Notebook: nanobody variants against a bacterial hydrolase

An aspartate stands out at this site, an acid on a strand otherwise lined mostly with valines. The target is L-2-amino-thiazoline-4-carboxylic acid hydrolase from Streptoalloteichus hindustanus, possibly one domain of it, and the binder is a nanobody. Nobody has measured binding here: the structures and the outcomes below are all computed by a structure prediction model.

Target sequence: MAEDTPDPVPTAIRHATERLRRYHRLRALHGASHARELMVREETANQAATLGPLLGADTLATGFARAVPILASLGLVVDFVDVSTGDEDAALELMITCTCLRAAEELGAAEREPVLCDVELAAACRALPVLSAQVLARQTDGRPCCVFRYARRRDANPGVASDPAVDGTHSDQGRGDHDE
Starting nanobody sequence: QVQLQESGGGLVQAGGSLRLSCAASGGTSSIIAIGWFRQAPGKEREFVAASIGPRGYPYYADSVRGRFTISRDNAKNTVYLEMNSLKPEDTAVYYCAARRYGGGFSFAPGAFDFWGQGTQVTVSS

Predicted complex (target, then binder):
């Protein structure tokens, strides 16, 4: 029995492929910076809706881990590791399924720009200002998996009011592979 | 501190198989990758395979992909390397290594924090 039909493309990859195709159209019309900004604005509400409820857990790692079965059902292989310190509640996302690379493969594109992940991280932080996010590793740079770090401040004293916003240039931060 | 103990090395004919084990103990909850490097005489240590994250996703160097299989038994805190279709060029001391979160995520030897003592694998032609 010869190989019959290829396995169907996972839902998350089909969605990523359409988003990458849209990015290429917008980039051609407006340039990369404007294309990214338009896509961040479009994605912000989705990030608020999908990630916002997960922030209700005691730690980011616990909350984000609740999404693992849903993400798996969509074809994403991902894991979360608690890396909290005394001052920060922090989690690593270990993304084995790089949507940028898989979408580029589906489109036959030579470019391996990490735009989809960058848009999602920027949108998440815009939607949920308590979060910071940074890229520690990318598969588009040849690393074994993508690694993203999410963090929020722990409230050290009940009743102490404000947390200063931490500005991360999340989409460009850690582009180099020299973070060790 | 994390402690790593290898076993299972030895002498085997080309085309044969060996299974290496690496038992981890100590503060292993902070480990985000554990795997294997090897060093042939006069050469630099090179990456072989790793088990990534709590769910143990396998990642392989190109030179061993398809011939070696890495797996994990979380109940025993043990990582296994099944080496099949061995070639003389696989002859080396094999080291178990583990790393914590600590910045960039690479599989260069300098990125790994804990090392075993090594076990010799010799593949005769």
């Amino acid at each position: 029995m010869a190989e019959d039909t290829p396995d169907p493309v996972p839902t998350a990859i089909r969605h990523a492929t359409e988003r990458l195709r849209r990015y290429h159209r917008l980039r051609a019309l407006h340039g990369a910076s404007h294309a990214r900004e338009l896509m961040v604005r479009e994605e912000t509400a989705n990030q608020a809706a999908t990630l916002g409820p997960l922030l209700g857990a005691d730690t980011l790692a616990t909350g984000f881990a609740r999404a693992v079965p849903i993400l798996a059902s969509l074809g994403l292989v991902v894991d979360f590791v608690d890396v909290s310190t005394g001052d920060e509640d922090a989690a690593l996302e270990l993304m084995i399924t790089c949507t940028c690379l898989r979408a580029a493969e589906e489109l036959g594109a030579a470019e391996r720009e990490p735009v989809l992940c960058d848009v999602e991280l920027a949108a998440a932080c815009r939607a949920l200002p308590v979060l910071s996010a940074q890229v520690l590793a990318r598969q588009t740079d040849g690393r074994p998996c993508c690694v993203f770090r999410y963090a929020r401040r722990r409230d050290a004293n009940p009743g102490v009011a404000s947390d200063p916003a931490v500005d991360g240039t999340h989409s460009d931060q850690g582009r180099g592979d020299h973070d060790e | 501190q994390v402690q790593l103990q290898e076993s299972g090395g030895g002498l085997v004919q080309a085309g044969g198989s060996l299974r290496l084990s690496c038992a981890a103990s100590g503060g292993t909850s902070s480990i985000i990758a554990i795997g294997w490097f090897r060093q042939a005489p006069g050469k630099e240590r090179e990456f072989v395979a790793a088990s990534i994250g709590p769910r143990g996703y396998p990642y392989y160097a190109d030179s061993v992909r398809g011939r070696f299989t890495i797996s994990r038994d979380n109940a025993k805190n043990t990582v296994y390397l099944e080496m099949n279709s061995l070639k003389p060029e696989d002859t080396a001391v094999y080291y178990c290594a583990a790393r914590r979160y600590g910045g960039g995520f690479s599989f260069a030897p300098g990125a790994f924090d804990f090392w075993g003592q090594g076990t010799q694998v010799t593949v005769s032609s």

Residues are numbered sequentially along each chain. The aspartate is D79 of the target. Around it lie the oily residues V77, V78, V81, L92, L94 and I96, and further along sits a loop with R143, P144 and C145. In the starting model, the binder's second CDR loop covers D79 and its neighbors, with R55 making a backbone hydrogen bond to D79. The third CDR loop reaches the R143 loop. Each mutant below is built on the current lead, which at first is the starting nanobody.

1. Four replacements are made together: P to Q at position 54, Y to A at 57, Y to S at 59 (all second CDR loop), and S to Q at 106 in the third. In the lead, P54 rests against D79 and V81, Y57 against V77 and I96, Y59 against P144, and S106 against R143. In this four-residue variant, the predicted interaction with the target is greatly weakened, and the lead stays. The model cannot place the mutant reliably, so no new contacts can be read. The loss of two aromatic rings from an oily surface may contribute, but the four effects cannot be separated.

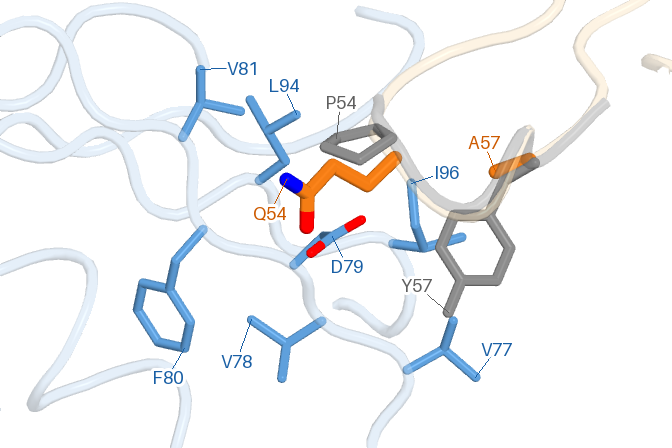
P to Q at position 54 and Y to A at position 57, with the old side chains gray, the new ones orange and target residues including V77, D79, V81 and I96 blue; the variant is laid onto the earlier design's pose. The close-ups each come from a single predicted structure, whose polar contacts are dashed; the discussion ignores those that don't recur across predictions.

2. Two replacements: Y to W at position 57, where Y57 touches V77 and I96, and F to V at position 107 in the third CDR loop, where F107 touches P144. Predicted affinity for the target after this pair of changes: much reduced. The lead is unchanged, and the mutant's position on the target is too uncertain to list contacts. Valine offers P144 less surface than phenylalanine, which may matter, though the tryptophan could equally be at fault.

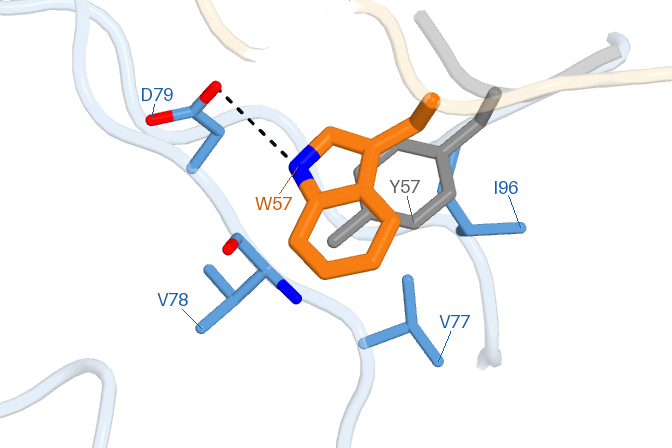
Y to W at position 57, shown with target residues V77, V78, D79 and I96.

3. One replacement: G to L at position 102 in the third CDR loop, a glycine with no steady contact to the target. Relative to the current lead, G to L is predicted to make the interaction with the target much weaker, so it is dropped. No dependable placement comes out of the model. Since G102 was not touching the target, the contacts do not explain the result.

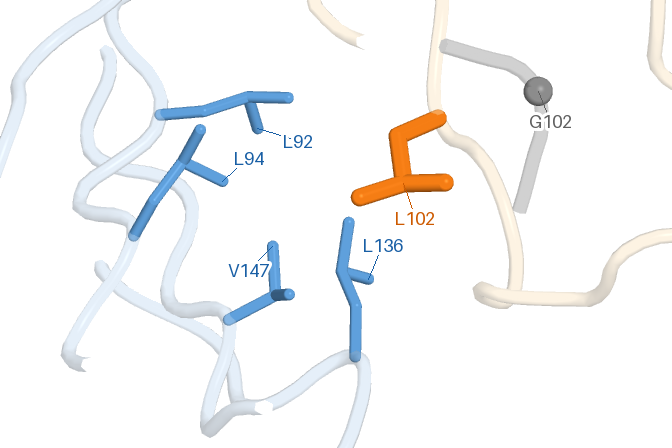
G to L at position 102, shown with target residues L92, L94, L136 and V147.

4. Four replacements: I to V at position 52, P to S at 54 and Y to M at 57 in the second CDR loop, and G to H at 104 in the third. I52 lies against I96, P54 against D79 and V81, and Y57 against V77 and I96, while G104 only grazes L136 and R143. Note: this combination is expected to weaken the complex with the target, by a clear margin. The lead stays. The new contacts remain unresolved. Three of the changes alter side chains that were in contact, and nothing here shows which one counts most.

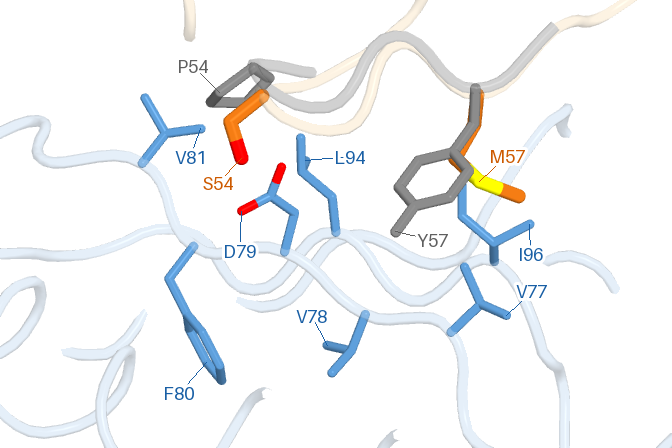
P to S at position 54 and Y to M at position 57, laid onto the earlier design's pose, with target residues including V77, D79, V81 and I96.

5. Four replacements: Y to V at position 59, which touches P144, and three in the third CDR loop, namely Y to V at 101, G to K at 104 and F to L at 105. Y101 touches V83 and L92, G104 brushes L136 and R143, and F105 sits on P144, C145 and V147. Predicted binding outlook for the set: strongly negative. The lead stays, and the model settles on no trustworthy arrangement. Lysine brings a positive charge near R143, a plausible source of repulsion, but three aromatic rings are lost at the same time.

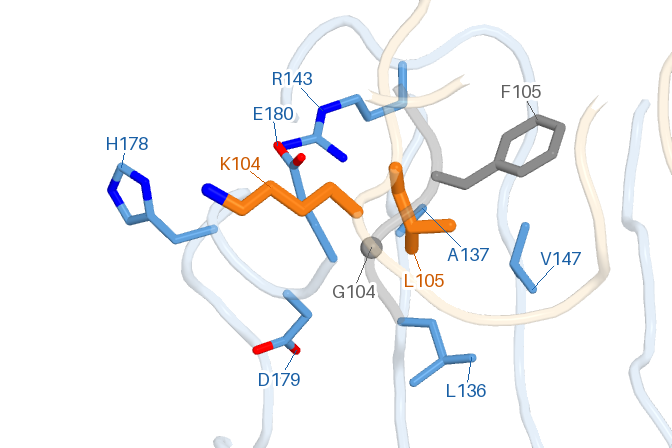
G to K at position 104 and F to L at position 105, laid onto the earlier design's pose, with target residues including L136, R143 and V147.

6. Two replacements in the second CDR loop: G to I at position 53, where the glycine makes only slight contact with D79 and L94, and Y to W at position 57, which touches V77 and I96. In this double variant, the predicted interaction with the target is greatly weakened. The lead is kept, and the mutant's contacts cannot be read. Isoleucine adds bulk where there was no side chain, which may crowd the loop, but tryptophan's share is unknown.

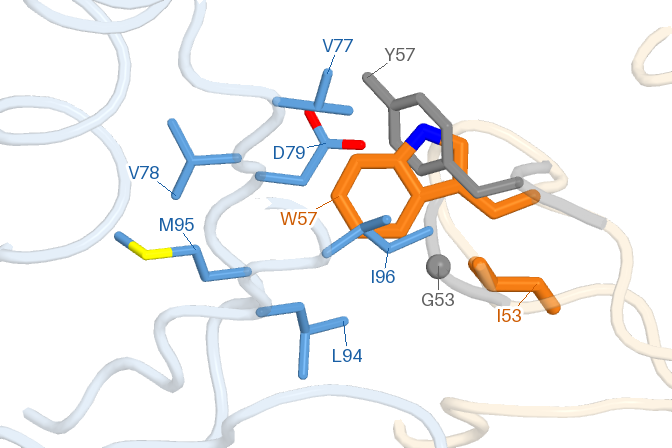
G to I at position 53 and Y to W at position 57, shown with target residues including V77, D79, L94 and I96.

7. One replacement: Y to T at position 101 in the third CDR loop, where Y101 touches V83 and L92. Predicted affinity for the target after Y to T: much reduced. The lead stays. The mutant has no reliable placement. Threonine is smaller and has no ring, yet the contacts alone do not account for so large a drop.

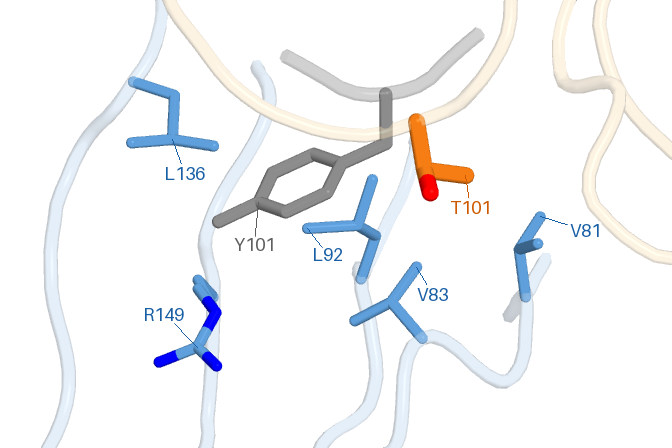
Y to T at position 101, shown with target residues V81, V83, L92, L136 and R149.

8. Four replacements: I to V at position 52, which touches I96, and G to Y at 103, F to V at 107 and A to G at 111 in the third CDR loop. G103 just reaches L136, F107 touches P144, and A111 has no steady contact. Relative to the current lead, the set is predicted to make the interaction with the target much weaker, and none of it is carried forward. Where the mutant would sit is left open. The large tyrosine at 103 may be hard to fit, but the trial does not isolate it.

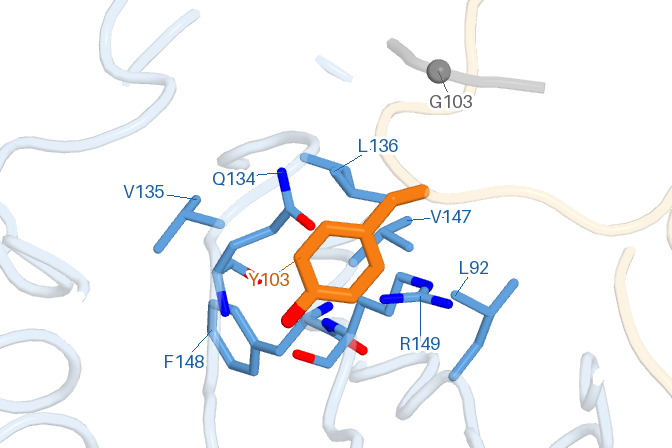
G to Y at position 103, laid onto the earlier design's pose, with target residues including L92, L136, V147 and R149.

9. One replacement: Y to P at position 101, the residue touching V83 and L92. Note: Y to P is expected to leave the complex with the target about unchanged. It is no improvement, so Y101 stays in the lead. The model does place this mutant: P101 keeps V83 and gives up L92. Proline is small but still oily, which probably suits V83, and a ring at this position does not look essential.

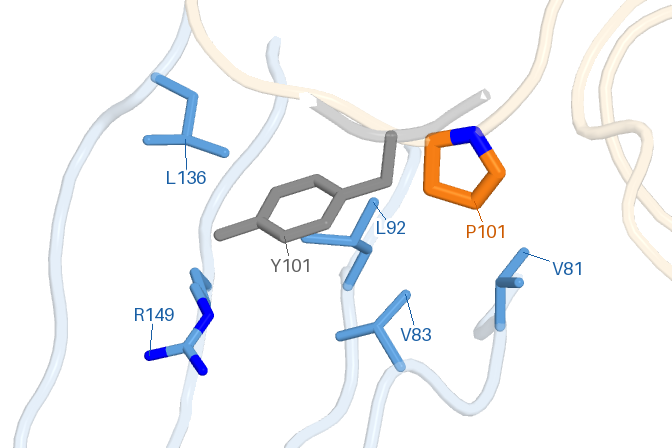
Y to P at position 101, shown with target residues V81, V83, L92, L136 and R149.

10. One replacement: Y to I at position 57, the residue touching V77 and I96. Predicted binding outlook for Y to I: strongly negative. The lead stays, and the new contacts are undetermined. As this is a single change, the loss belongs to it. Isoleucine is oily enough for V77 and I96, so what is missed may be tyrosine's pairing of a ring with a polar hydroxyl.

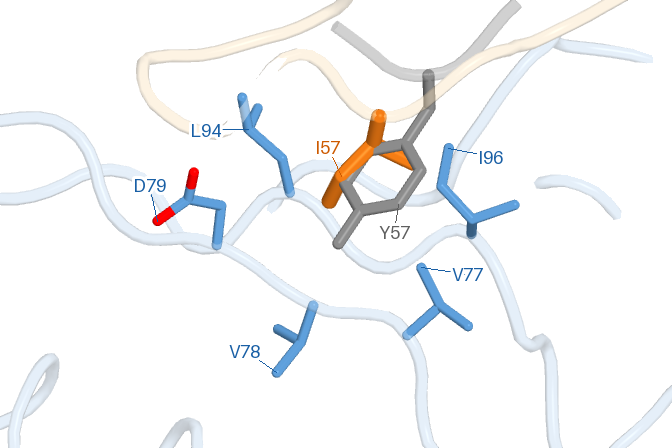
Y to I at position 57, shown with target residues V77, V78, D79, L94 and I96.

11. Two replacements: R to E at position 55 in the second CDR loop, and G to R at position 102 in the third. R55 contacts D79 and makes a backbone hydrogen bond to it; G102 has no steady contact. In this double variant, the predicted interaction with the target is greatly weakened, and the lead stays. The model offers no firm placement. Glutamate puts a negative charge near the negative D79, a likely source of repulsion, though the change at 102 may share the blame.

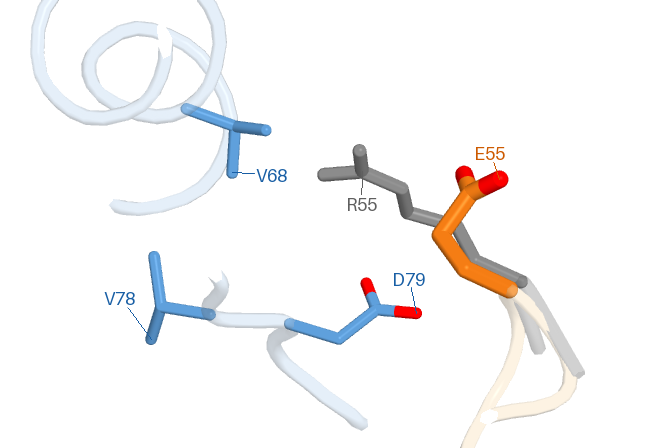
R to E at position 55, laid onto the earlier design's pose, with target residues V68, V78 and D79.

12. Two replacements: I to F at position 32 in the first CDR loop, which touches V81, and S to W at position 106 in the third, which touches R143. Predicted affinity for the target after both changes: improved. Both are carried forward in a new current lead. F32 now lies against L94 and C145, and W106 remains on R143. Nearby, Y101 trades V83 for V81, while F105 gains L136 and A137 and loses C145. The larger aromatic side chains probably cover more of the oily surface, but the gain cannot be divided between them.

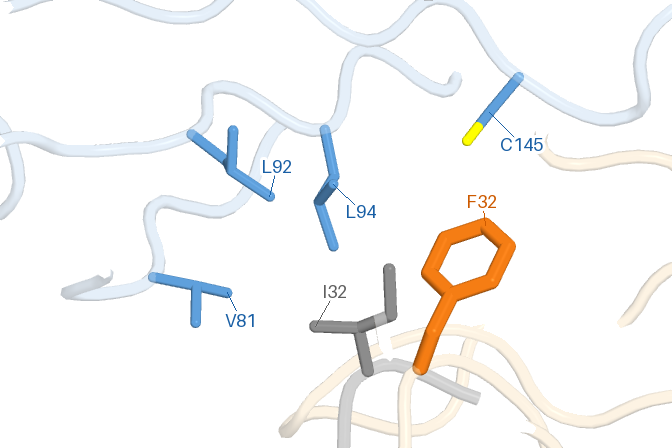
I to F at position 32, shown with target residues V81, L92, L94 and C145.

13. One replacement: G to D at position 104, which in the current lead makes a backbone hydrogen bond to R143. Relative to the current lead, G to D is predicted to make the interaction with the target stronger, and it is carried forward. D104 keeps that backbone hydrogen bond, and W106 gains contact with G142. A negative side chain near the positive R143 is a likely benefit, although the model shows no salt bridge between them.

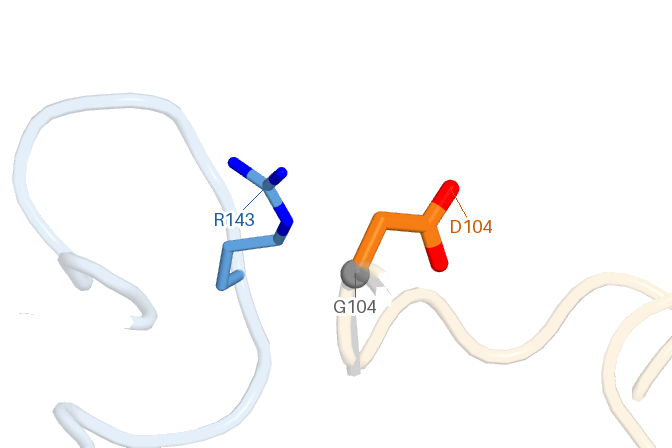
G to D at position 104, shown with target residue R143.

14. Two replacements: P to D at position 54, which touches D79 and V81, and Y to T at position 101, which now touches V81, L92 and L94. Note: this pair is expected to weaken the complex with the target by a large margin. The lead stays, and no contacts can be assigned. An added acid beside D79 may be unfavorable, but the loss of the tyrosine is mixed in.

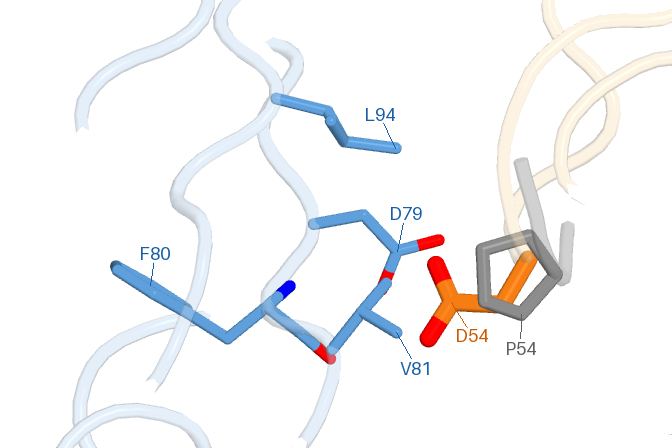
P to D at position 54, laid onto the earlier design's pose, with target residues D79, F80, V81 and L94.

15. Four replacements: F back to I at position 32, P to Y at 54, R to S at 55 and Y to I at 57. F32 touches L94 and C145, P54 touches D79 and V81, and Y57 touches V77 and I96. R55 forms a salt bridge and a backbone hydrogen bond with D79, and its side chain hydrogen-bonds to the backbone of V78. Predicted binding outlook for the set: strongly negative, and the lead stays. The nanobody shifts on the target. I32 returns to V81, Y54 bonds to D79 and D82, S55 still bonds to D79, and I57 touches V77, V78 and I96, but D104 loses its bond to R143. Serine has no charge to replace the salt bridge, a probable cost among several.

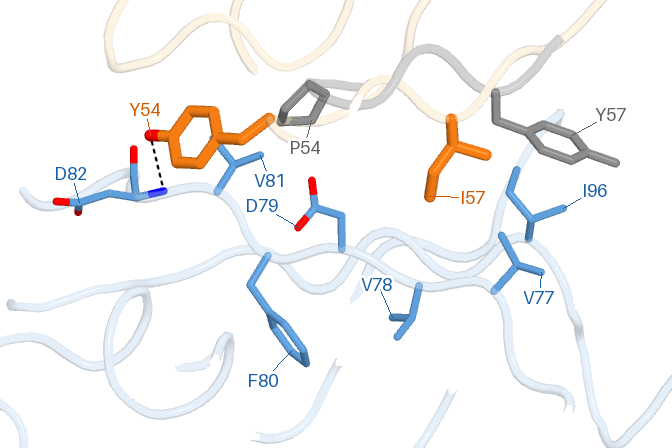
P to Y at position 54 and Y to I at position 57, shown with target residues including V77, D79, V81, D82 and I96.

16. One replacement: P to D at position 54, which touches D79 and V81. In the P to D variant, the predicted interaction with the target is greatly weakened, and the lead stays. The nanobody again shifts. D54 has only a marginal contact with D79, and R55 loses its hydrogen bond to the backbone of V78. Repulsion between two acids is a reasonable inference, at least in this setting.

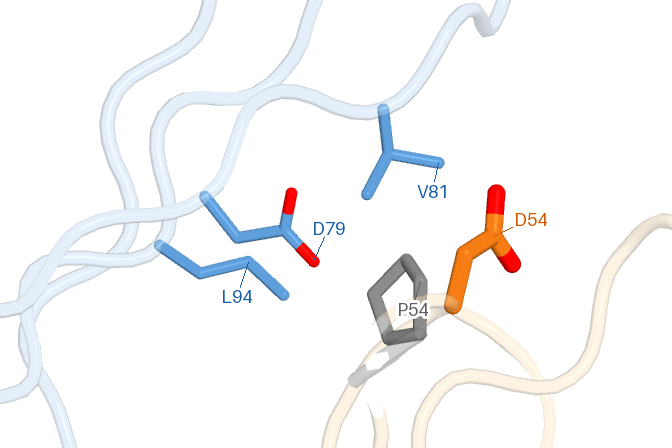
P to D at position 54, shown with target residues D79, V81 and L94.

17. Four replacements: P to D at position 54, plus R to Q at 99, Y to T at 101 and G to E at 102 in the third CDR loop. P54 touches D79 and V81, and Y101 touches V81, L92 and L94; R99 and G102 have no steady contact. Predicted affinity for the target after all four: improved. All are carried forward. D54 makes a backbone hydrogen bond to D79, and T101 touches V83 and L92. S30 gains a hydrogen bond to the backbone of D82, I52 touches I96, and R55 reaches V68 while losing its bond to V78. Trial 14 had the changes at 54 and 101 without those at 99 and 102, so the latter pair appears to make the difference. Neither residue touches the target, so the contacts do not say how.

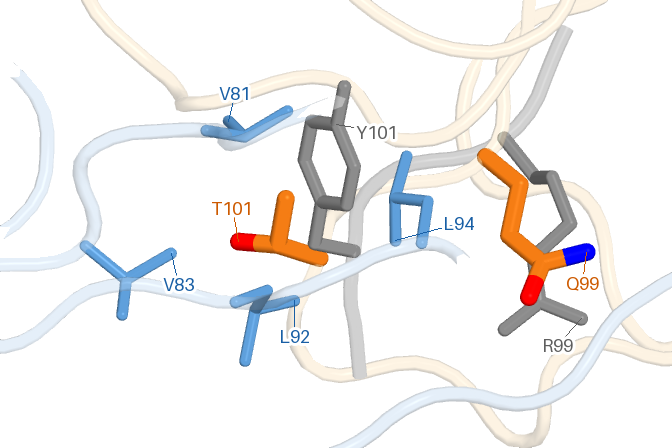
R to Q at position 99 and Y to T at position 101, shown with target residues V81, V83, L92 and L94.

The mutant from trial 17 is the overall best, and it is predicted to bind far better than the starting nanobody.

Final nanobody sequence: QVQLQESGGGLVQAGGSLRLSCAASGGTSSIFAIGWFRQAPGKEREFVAASIGDRGYPYYADSVRGRFTISRDNAKNTVYLEMNSLKPEDTAVYYCAAQRTEGDFWFAPGAFDFWGQGTQVTVSS

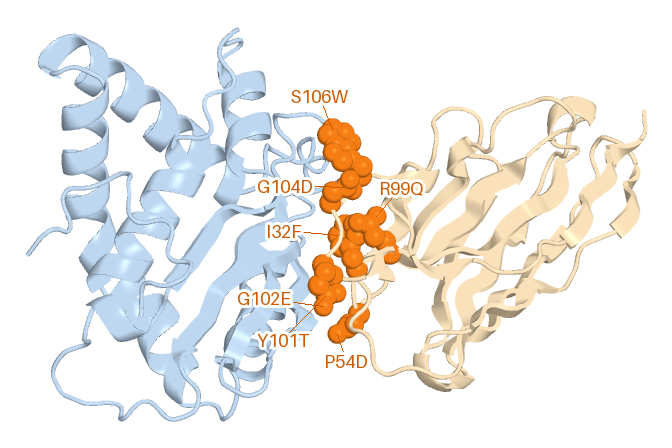
The whole final complex, with the target pale blue, the binder pale orange and the side chains that differ from the start as orange spheres.

What this target wants from a binder, as far as the predictions go, is an oily, largely aromatic surface with charges placed to match D79 and R143. On the second CDR loop, the predictions favor keeping Y57 against V77 and I96: isoleucine fails there alone, and every other change tried at 57 sits in a losing combination. They also favor a positive R55 facing D79, since glutamate and serine both appear only in losing sets. I52 on I96 and Y59 on P144 look worth keeping for the same indirect reason.

On the third loop, F105 and F107 supply aromatic surface to the oily strands and P144, though their replacements were never tested alone. An acid at 104, near R143, is the clearest single gain. Phenylalanine at 32 and tryptophan at 106 are favored as a pair.

Positions 54 and 101 depend on their surroundings. Aspartate at 54 and threonine at 101 each lose alone, yet both belong to the best design once Q99 and E102 are present. Position 102 deserves care even without touching the target: leucine there is costly, while glutamate is accepted in the winning set. The predictions advise against an acid at 55, a smaller or merely oily residue at 57, and changes at 54 or 101 made without regard to the rest of the third loop.